The starting design was a 64-residue helical minibinder, modelled against the strands and adjoining loops of a PorT family protein from Hymenobacter.

Target sequence: MKTVSLFALGLLAAPVLSQAQTGQPVRFGLKAGATLSTIVGPGTSGDPKVSPLVGGMGGVFATVPLGAAQRWFLQPELLYSQQGYRLSHPATEYDARFRSDYLKLPLLLGIARGGFFAAVGPQAGYLVQVRNTYHSQQVSPAGVPLGPTETINTDLRYYRRWEFSAVAAVGYRWHCGAGLELRYSDTFFSQSHDGLSSNYGYPNAHSLSGQIQASYLLPWH

Starting binder: MSELEKRAEKIAEEDPEFGNFLKDPTYKVIYRHAAYGGISDEDAESFESVLYRAYRKYKEKKSQ

Co-folded model of the target and the binder:
């Protein structure tokens, strides 16, 4: 190869290395939001009725700028997030909520332009807690109503601890560091011991979660 | 094994049609959610009455 090519490579490498040395810093932020989650799949659209469950989320994240020519970034996150679904069958007076709390580790690749951003990536989740509630109208053996009952179960015996999802998000970030985001996640492993949906009579069902999130990038000097 | 599951299996040993009720597509979902996540072991006896009420409706529907 010509000596001009080696010289040109040296000249091109210097600006790239200089940009890497003086590139934008890693920034840290906080986020919180609301979740709306359910399960979908065979049997979930019939009787008994599966309905979405509202929950919350919060945590921390970092933005890692990538390169100089595009506004690409990598965004690792650590979130505490609630998801689940409601199951109801009025004919038998059955109404239950299945809520799971996860510690979630999204790793997102995003692009930003003019304050708008979009990101996608994988997410691992570790089940920390469940709070499953059952509501029914209790009756005596003679059929006389005794009033509503609420039963709470926090037992993790029948749950798979790890969950893996795909995440997609779009949002806007203001110059002050505040941001708003819509996020979707779709789980490719079940929550139960053999698959929550399969163990509970919904084979091949999977979790979906939609979220609206507010965030703040902390000041950088 | 959950306490509700133990109670339900004992009933099904004495009444095979109760076993068929627990396998019915609609009632299977209700039962399994209760047995494995919705009803604690302490509440299994009280939930048994809910299962019997559902079983009566299952039998009424089947006899028509």
């Amino acid at each position: 190869m010509k000596t001009v090519s080696l010289f040109a490579l040296g000249l091109l490498a210097a600006p790239v290395l200089s940009q890497a040395q003086t590139g934008q810093p890693v920034r840290f932020g906080l986020k919180a939001g609301a979740t709306l989650s359910t399960i979908v799949g065979p049997g979930t659209s019939g009787d008994p009725k599966v309905s979405p469950l509202v929950g919350g989320m919060g945590g921390v994240f970092a933005t890692v700028p990538l390169g100089a020519a595009q506004r690409w970034f990598l965004q690792p996150e650590l979130l505490y997030s609630q998801q689940g679904y409601r199951l109801s069958h009025p004919a038998t007076e059955y109404d239950a909520r299945f809520r799971s709390d996860y510690l979630k580790l999204p790793l997102l690749l995003g692009i930003a332009r003019g304050g708008f951003f979009a990101a996608v990536g994988p997410q691992a989740g570790y089940l920390v807690q469940v709070r499953n509630t059952y509501h029914s109208q209790q009756v005596s053996p003679a059929g006389v109503p005794l009033g509503p009952t609420e039963t709470i179960n926090t037992d993790l015996r029948y749950y798979r601890r790890w969950e893996f999802s795909a995440v997609a998000a779009v949002g806007y970030r203001w110059h002050c560091g505040a941001g708003l985001e819509l996020r979707y996640s779709d789980t490719f492993f079940s929550q139960s011991h053999d698959g929550l949906s399969s163990n509970y009579g919904y084979p091949n069902a999977h979790s979906l979660s939609g979220q609206i999130q507010a965030s703040y990038l902390l000041p950088w000097h | 094994m959950s306490e509700l599951e133990k109670r339900a299996e004992k009933i099904a040993e004495e009444d095979p049609e109760f076993g068929n009720f627990l396998k019915d597509p609609t009632y299977k979902v209700i039962y399994r959610h209760a047995a494995y996540g919705g009803i604690s072991d302490e509440d299994a006896e009280s939930f048994e009455s809910v299962l019997y009420r559902a079983y009566r409706k299952y039998k009424e529907k089947k006899s028509q």

All structures and outcomes here were computed predictions, and none was measured in the lab.

The binder's third helix formed the middle of the interface. Its H33 sat among target Y85, L87, F98, Y200 and Y202, while binder V29 and I30 lay against target P48. Along the edges, binder D41 made a salt bridge with target R157, and R53 in the binder's fourth helix made another with target E93. Each round began from the best design so far, called the baseline.

In round 1, Y36H/R53E was predicted to weaken binding sharply. Binder Y36 had rested against target Y158 and Y200, and binder R53 had paired with target E93. The variant had no reliable placement. Setting a glutamate opposite another glutamate probably turned attraction into repulsion, though the smaller ring at 36 may also have mattered.

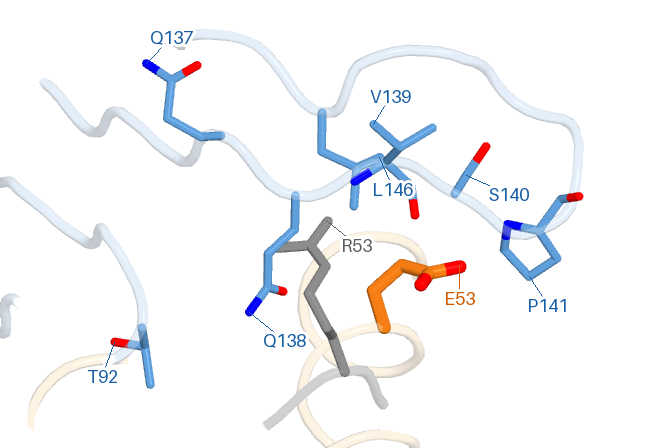
R53E is shown near target T92, Q137 and V139, with the old side chain gray, the new one orange and target residues blue. Here and below, any dashes link polar atoms that lie close in one sampled model; only those that persist from model to model count as bonds in the text.

Round 2 tried T26L/K57Q, and predicted affinity decreased. Binder T26 had lain against target D47 and H89, whereas binder K57 only grazed target A91 and T92. Leucine may have been too bulky and nonpolar for the surroundings of position 26, but the new pose was too uncertain to confirm this.

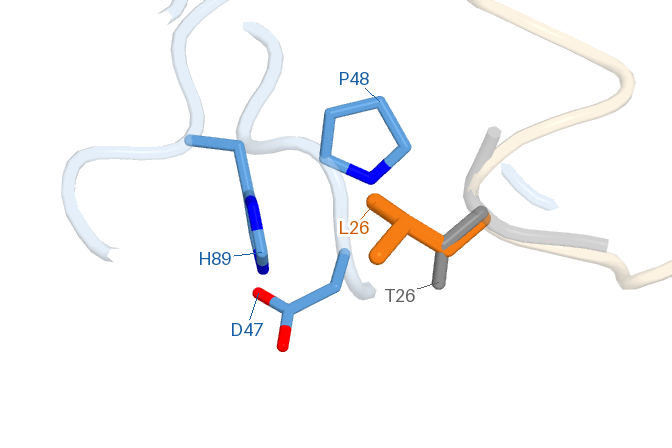
T26L appears beside target D47, P48 and H89.

S2W/V29A/R32Q/I39F, in round 3, scored below the baseline. Binder V29 had filled a spot among target P48, L87, G201 and Y202, and binder R32 had hydrogen-bonded to the backbone of target N199. Binder S2 and I39 had met target Y158 and Y134, respectively. Shortening the two helix side chains plausibly cost packing and reach, although without a dependable pose no single replacement could be blamed.

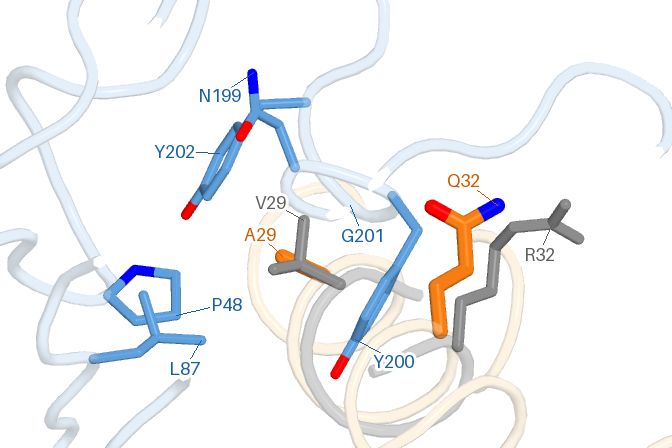
V29A and R32Q are drawn with target P48, L87, N199, Y200 and Y202.

Round 4's Y36M/G38T was expected to hurt binding. Methionine removed the aromatic ring that had lain against target Y158 and Y200. Threonine added a branched side chain at the helix end, where glycine had skimmed target F98 and N132 and may have eased the turn. Either could explain why the variant found no convincing position.

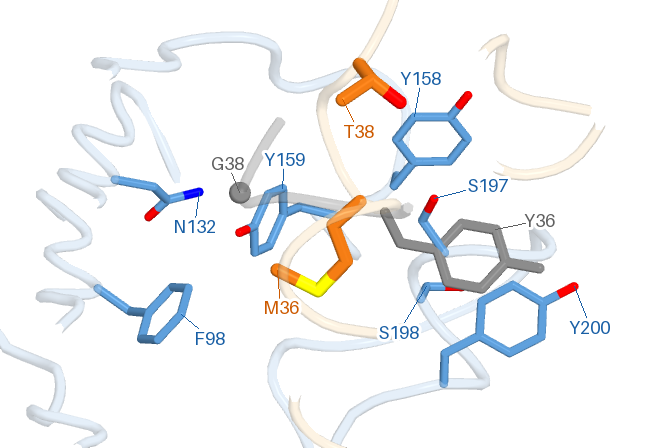
Y36M and G38T are shown among target F98, N132, Y158 and Y200.

With K28E/V50A in round 5, predicted affinity fell steeply. The complex could no longer be modelled with confidence, yet binder K28 had lacked a consistent partner and binder V50 had only brushed target T92 and Y134. The contacts did not explain a loss this large.

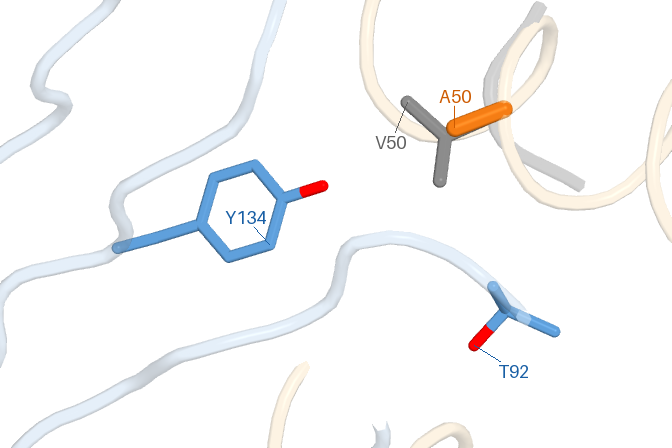
V50A is shown near target T92 and Y134, with the variant laid onto the earlier pose.

Round 6 introduced G37V/D43Q, which was predicted to be highly damaging. The backbone of binder G37 had hydrogen-bonded to target N132 and N153, and binder D43 had touched target T151. No trustworthy pose remained. Glycine lets a backbone approach a surface closely, so valine's branches may have blocked those hydrogen bonds.

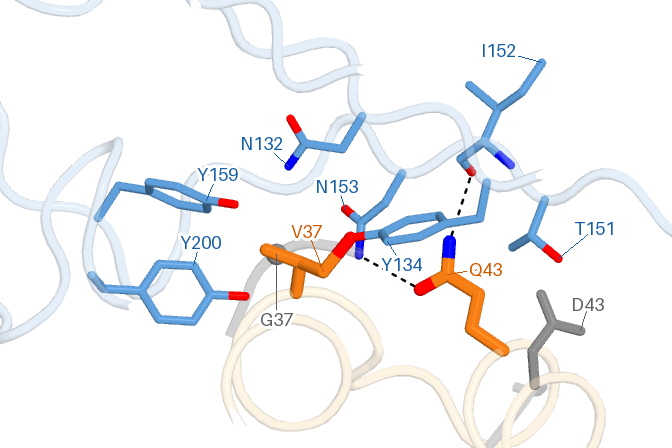
G37V and D43Q appear with target N132, Y134, T151 and N153.

In round 7, S2Y/T26N/I30M/G37T scored far below the baseline. The replacements altered the binder residues facing target Y158 (S2), D47 (T26), P48 and Y94 (I30), and N132 and N153 (G37), and the placement became uncertain. A branched residue at 37 was again a plausible cause, though its effect was not isolated.

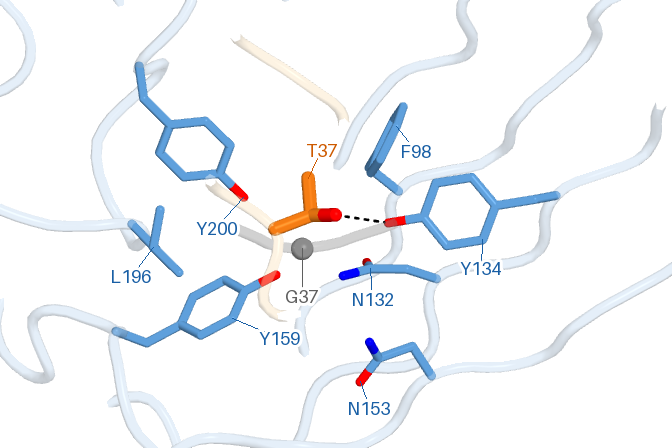
G37T is drawn among target F98, N132, Y134 and N153.

I39S/K57W was predicted to weaken binding in round 8. Binder I39 had leaned on target Y134, a ring that a small polar serine would cover poorly. Tryptophan meanwhile added bulk where lysine had scarcely reached target A91 and T92. Neither explanation could be checked, because the variant did not settle into a clear pose.

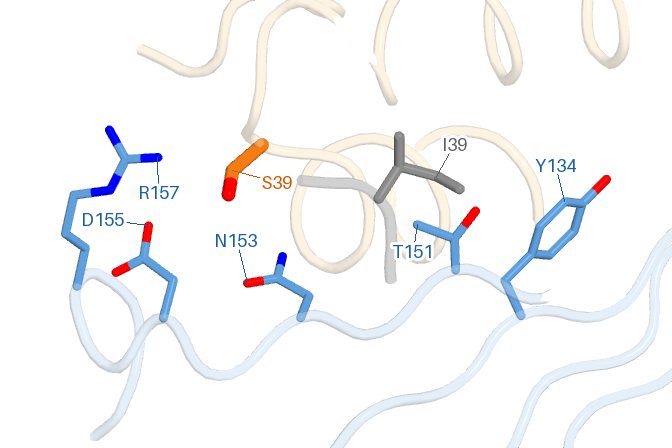
I39S is shown near target Y134, T151 and N153, with the variant superimposed on the earlier pose.

R56F/K57E was predicted to strengthen binding in round 9. Binder R56 had had no stable partner, but phenylalanine lay against target V139, P141 and G143, and binder E57 settled against target A91 and T92. Binder S46 and S49 also picked up target Q138, although binder Y36 lost target Y158. The likeliest reading was that an aromatic ring on a nonpolar patch gave the fourth helix another anchor, with the glutamate possibly contributing. Both replacements entered the baseline.

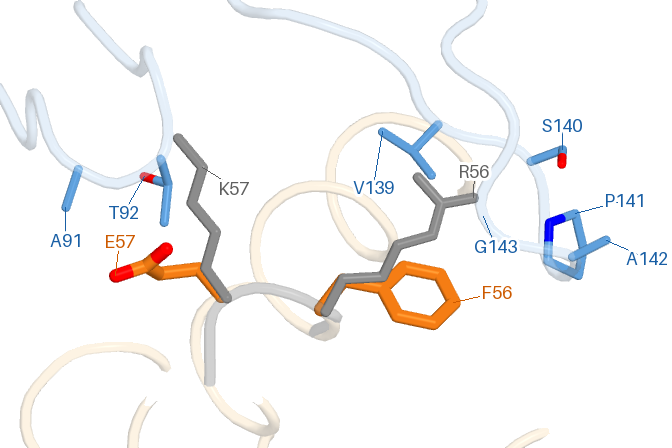
R56F and K57E appear with target A91, T92, V139, P141 and G143, with the old binder laid onto the new pose.

Round 10 tested G38H/E57I, and predicted affinity went down. Histidine made contacts that glycine had lacked, touching target F98 and hydrogen-bonding to target N132 and Y159. However, binder I57 kept target T92 but lost A91, binder R53 lost both, and binder H33 gave up a backbone hydrogen bond to target Y134. The local gains seemed to be outweighed by a poorer fit elsewhere.

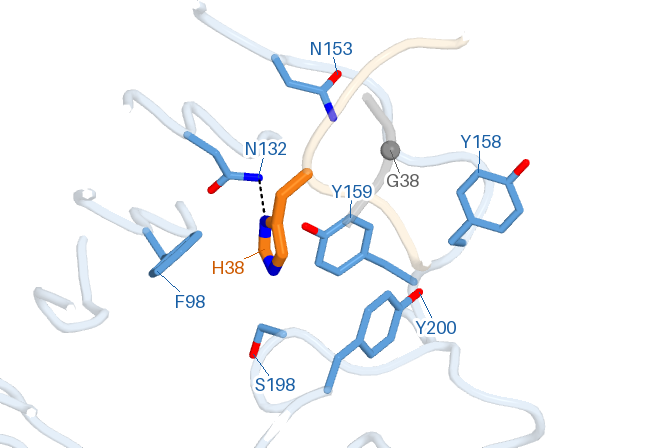
G38H is shown among target F98, N132, N153 and Y159.

In round 11, Y27T/F56A was expected to hurt severely. Binder Y27 had covered target H89 and T92, and binder F56 the patch around target P141. With both rings replaced by small side chains, the binder could not be placed reliably, probably because it lost packing from two helices at once.

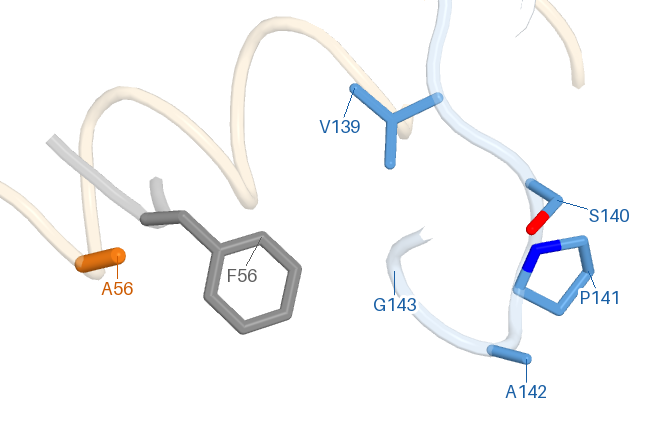
F56A is drawn beside target V139 through G143.

F56N/E57L, in round 12, scored below the baseline. Asparagine made no lasting contact where phenylalanine had met target V139, P141 and G143, and leucine only grazed target A91 and T92. Binder Y36 regained target Y158, but binder Y27 lost target H89. The result fitted a preference for a large nonpolar residue at 56, without separating it from the effect at 57.

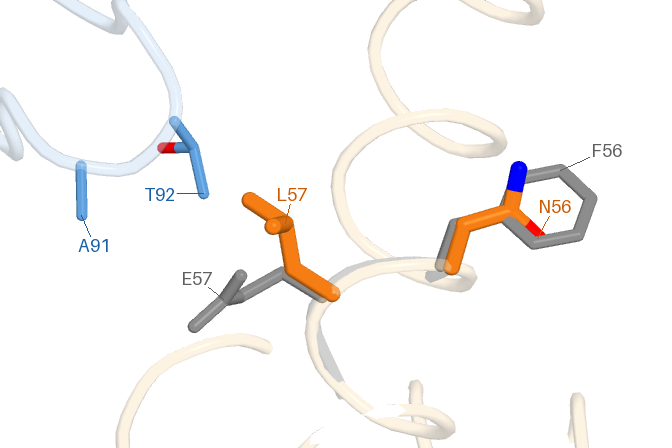
F56N and E57L appear with target A91 and T92, with the old binder superimposed on the new pose.

Round 13 brought Y36R/F56K and a large decrease in predicted affinity. Arginine at 36 touched target Y158 but lost tyrosine's packing and backbone hydrogen bond with target Y200. Lysine at 56 found no consistent partner. Flexible, charged side chains appeared to be poor substitutes for rings on these surfaces.

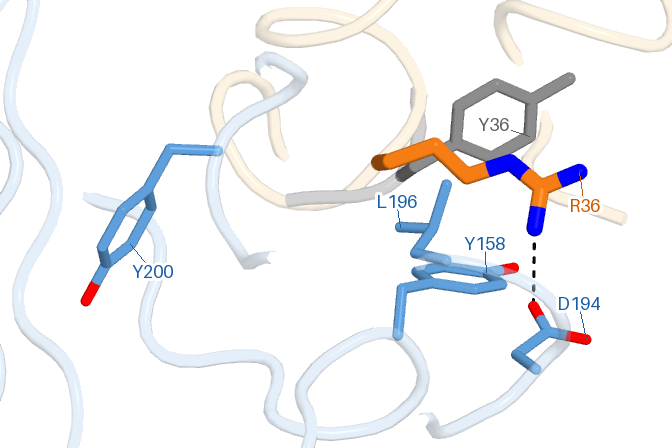
Y36R is shown near target Y158, D194, L196 and Y200.

For round 14, Y27S/Y36F was predicted to weaken binding greatly. Serine removed the ring that had lain on target H89 and T92, while phenylalanine kept a ring for target Y200 and dropped only the hydroxyl. No credible pose emerged. Losing binder Y27 was the larger chemical change and echoed round 11, but a role for the hydroxyl at 36 could not be excluded.

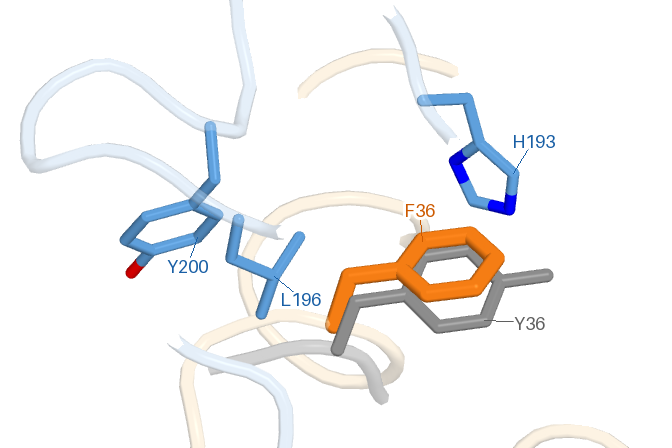
Y36F is drawn with target H193, L196 and Y200.

In round 15, I30M/I39F increased predicted affinity. Both positions kept their partners, with methionine against target P48, H89 and Y94, and phenylalanine against target Y134 and T151. Nearby, binder A34 gained packing on target Y134, and binder T26 traded its contact with target H89 for a hydrogen bond to the backbone of target D47. A flexible methionine and a broad ring may have fitted the same sites more snugly. The pair joined the baseline. Each had appeared in a losing combination, in rounds 7 and 3 respectively, so those results had not ruled them out.

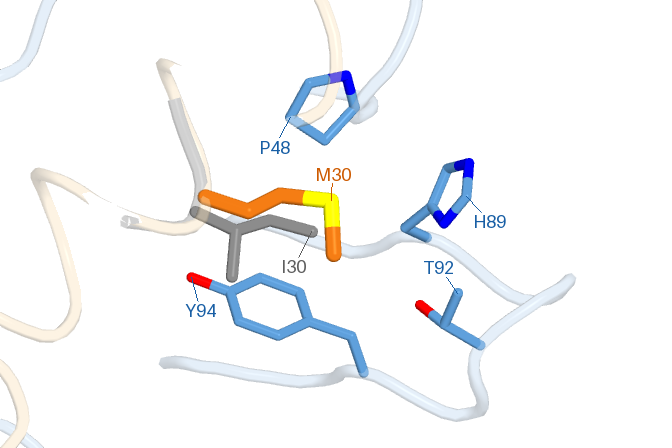
I30M appears among target P48, H89, T92 and Y94.

Round 16 combined S46K/R53K/A54F/E57K, which was predicted to be advantageous. Binder A54 had hardly reached target T92, whereas phenylalanine lay against both T92 and Y94 of the target. Binder K53 preserved the salt bridge with target E93, and the restored K57 stayed on target A91 and T92. Lysine at 46 lost serine's hydrogen bond to target Q138. The added aromatic packing was the most plausible source of the gain, though it was not tested alone. All four replacements were carried forward.

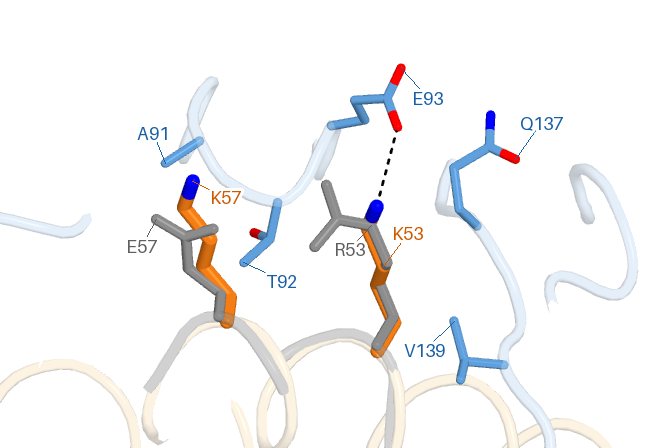
R53K and E57K are shown with target A91, T92, E93, Q137 and V139.

V29P/F39I, in round 17, was predicted to be tolerated, scoring about level with the baseline. Proline kept target G201 and Y202 but lost P48, and isoleucine still met target Y134 and T151. Binder H33 let go of target Y85 and gained a hydrogen bond to target Y134. Proline often disrupts a helix, but a position near its start may have limited the cost. Neither replacement was kept.

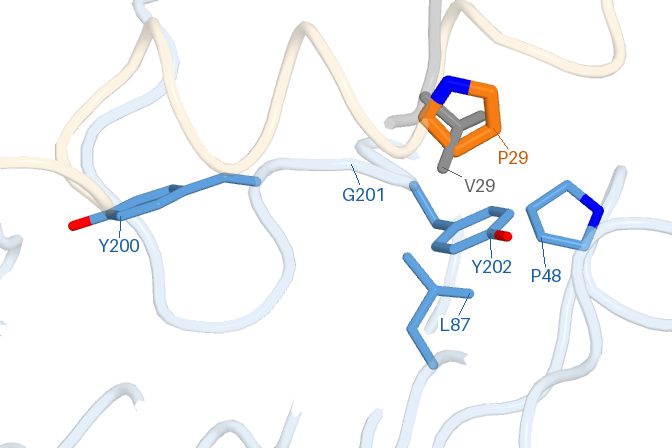
V29P is drawn near target P48, L87, G201 and Y202.

Round 18 tried S2G/M30K, which was expected to be very damaging. Binder S2 had touched target Y158, and binder M30 had nestled among target P48, H89 and Y94. The variant had no dependable pose. Lysine resembles methionine in length, so the likely problem was burying a charge in a largely nonpolar site, although the glycine may have added to the loss.

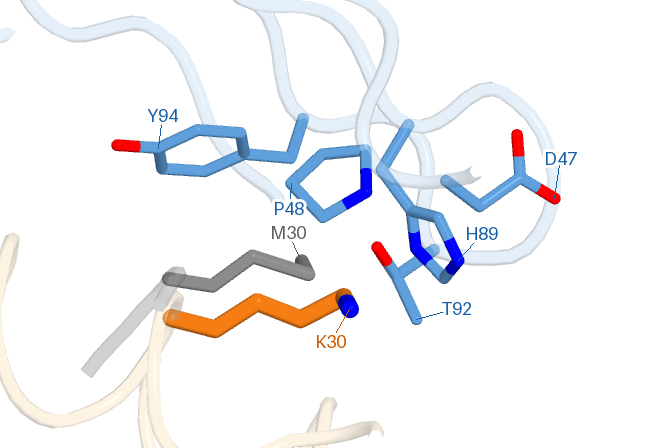
M30K appears with target D47, P48, H89 and Y94.

The best design was the baseline set in round 16, which differed from the start by I30M/I39F/S46K/R53K/A54F/R56F. Its interface was modelled with confidence, and it was predicted to bind far better than the starting design.

Final binder: MSELEKRAEKIAEEDPEFGNFLKDPTYKVMYRHAAYGGFSDEDAEKFESVLYKFYFKYKEKKSQ

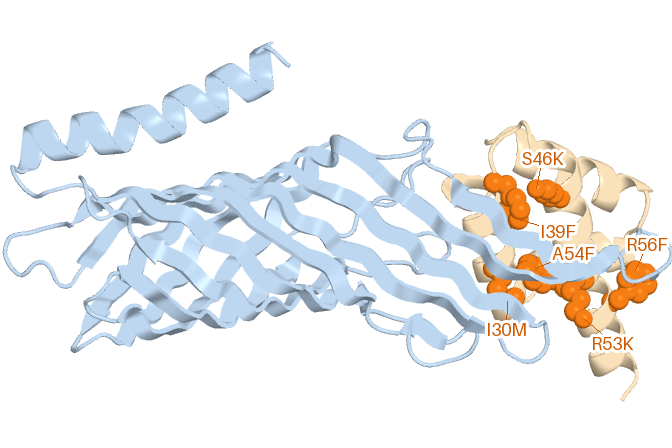
The final complex is shown with the target pale blue, the binder pale orange and the side chains that differ from the start as orange spheres.

Overall, the predictions favored a binder that held this target with two helices rich in aromatic and nonpolar side chains. On the third helix, that meant an uncharged, nonpolar residue such as methionine at 30 against target P48, H89 and Y94, tyrosines at 27 and 36, and glycines at 37 and 38, where the backbone approached target N132 and N153. Binder H33 occupied the target's aromatic cluster, though it was never replaced. In the following loop, either phenylalanine or isoleucine at 39 covered target Y134.

On the fourth helix, the predictions favored phenylalanine at 56 against target V139 and P141, phenylalanine at 54 against target T92 and Y94, and a positive residue at 53 opposite target E93. Position 57 accepted lysine or glutamate. They disfavored small or polar substitutes for the contacting rings, a charge at 30, an acid at 53 and added bulk at 37 or 38. Because every round changed several residues, each of these preferences remained an inference from combinations.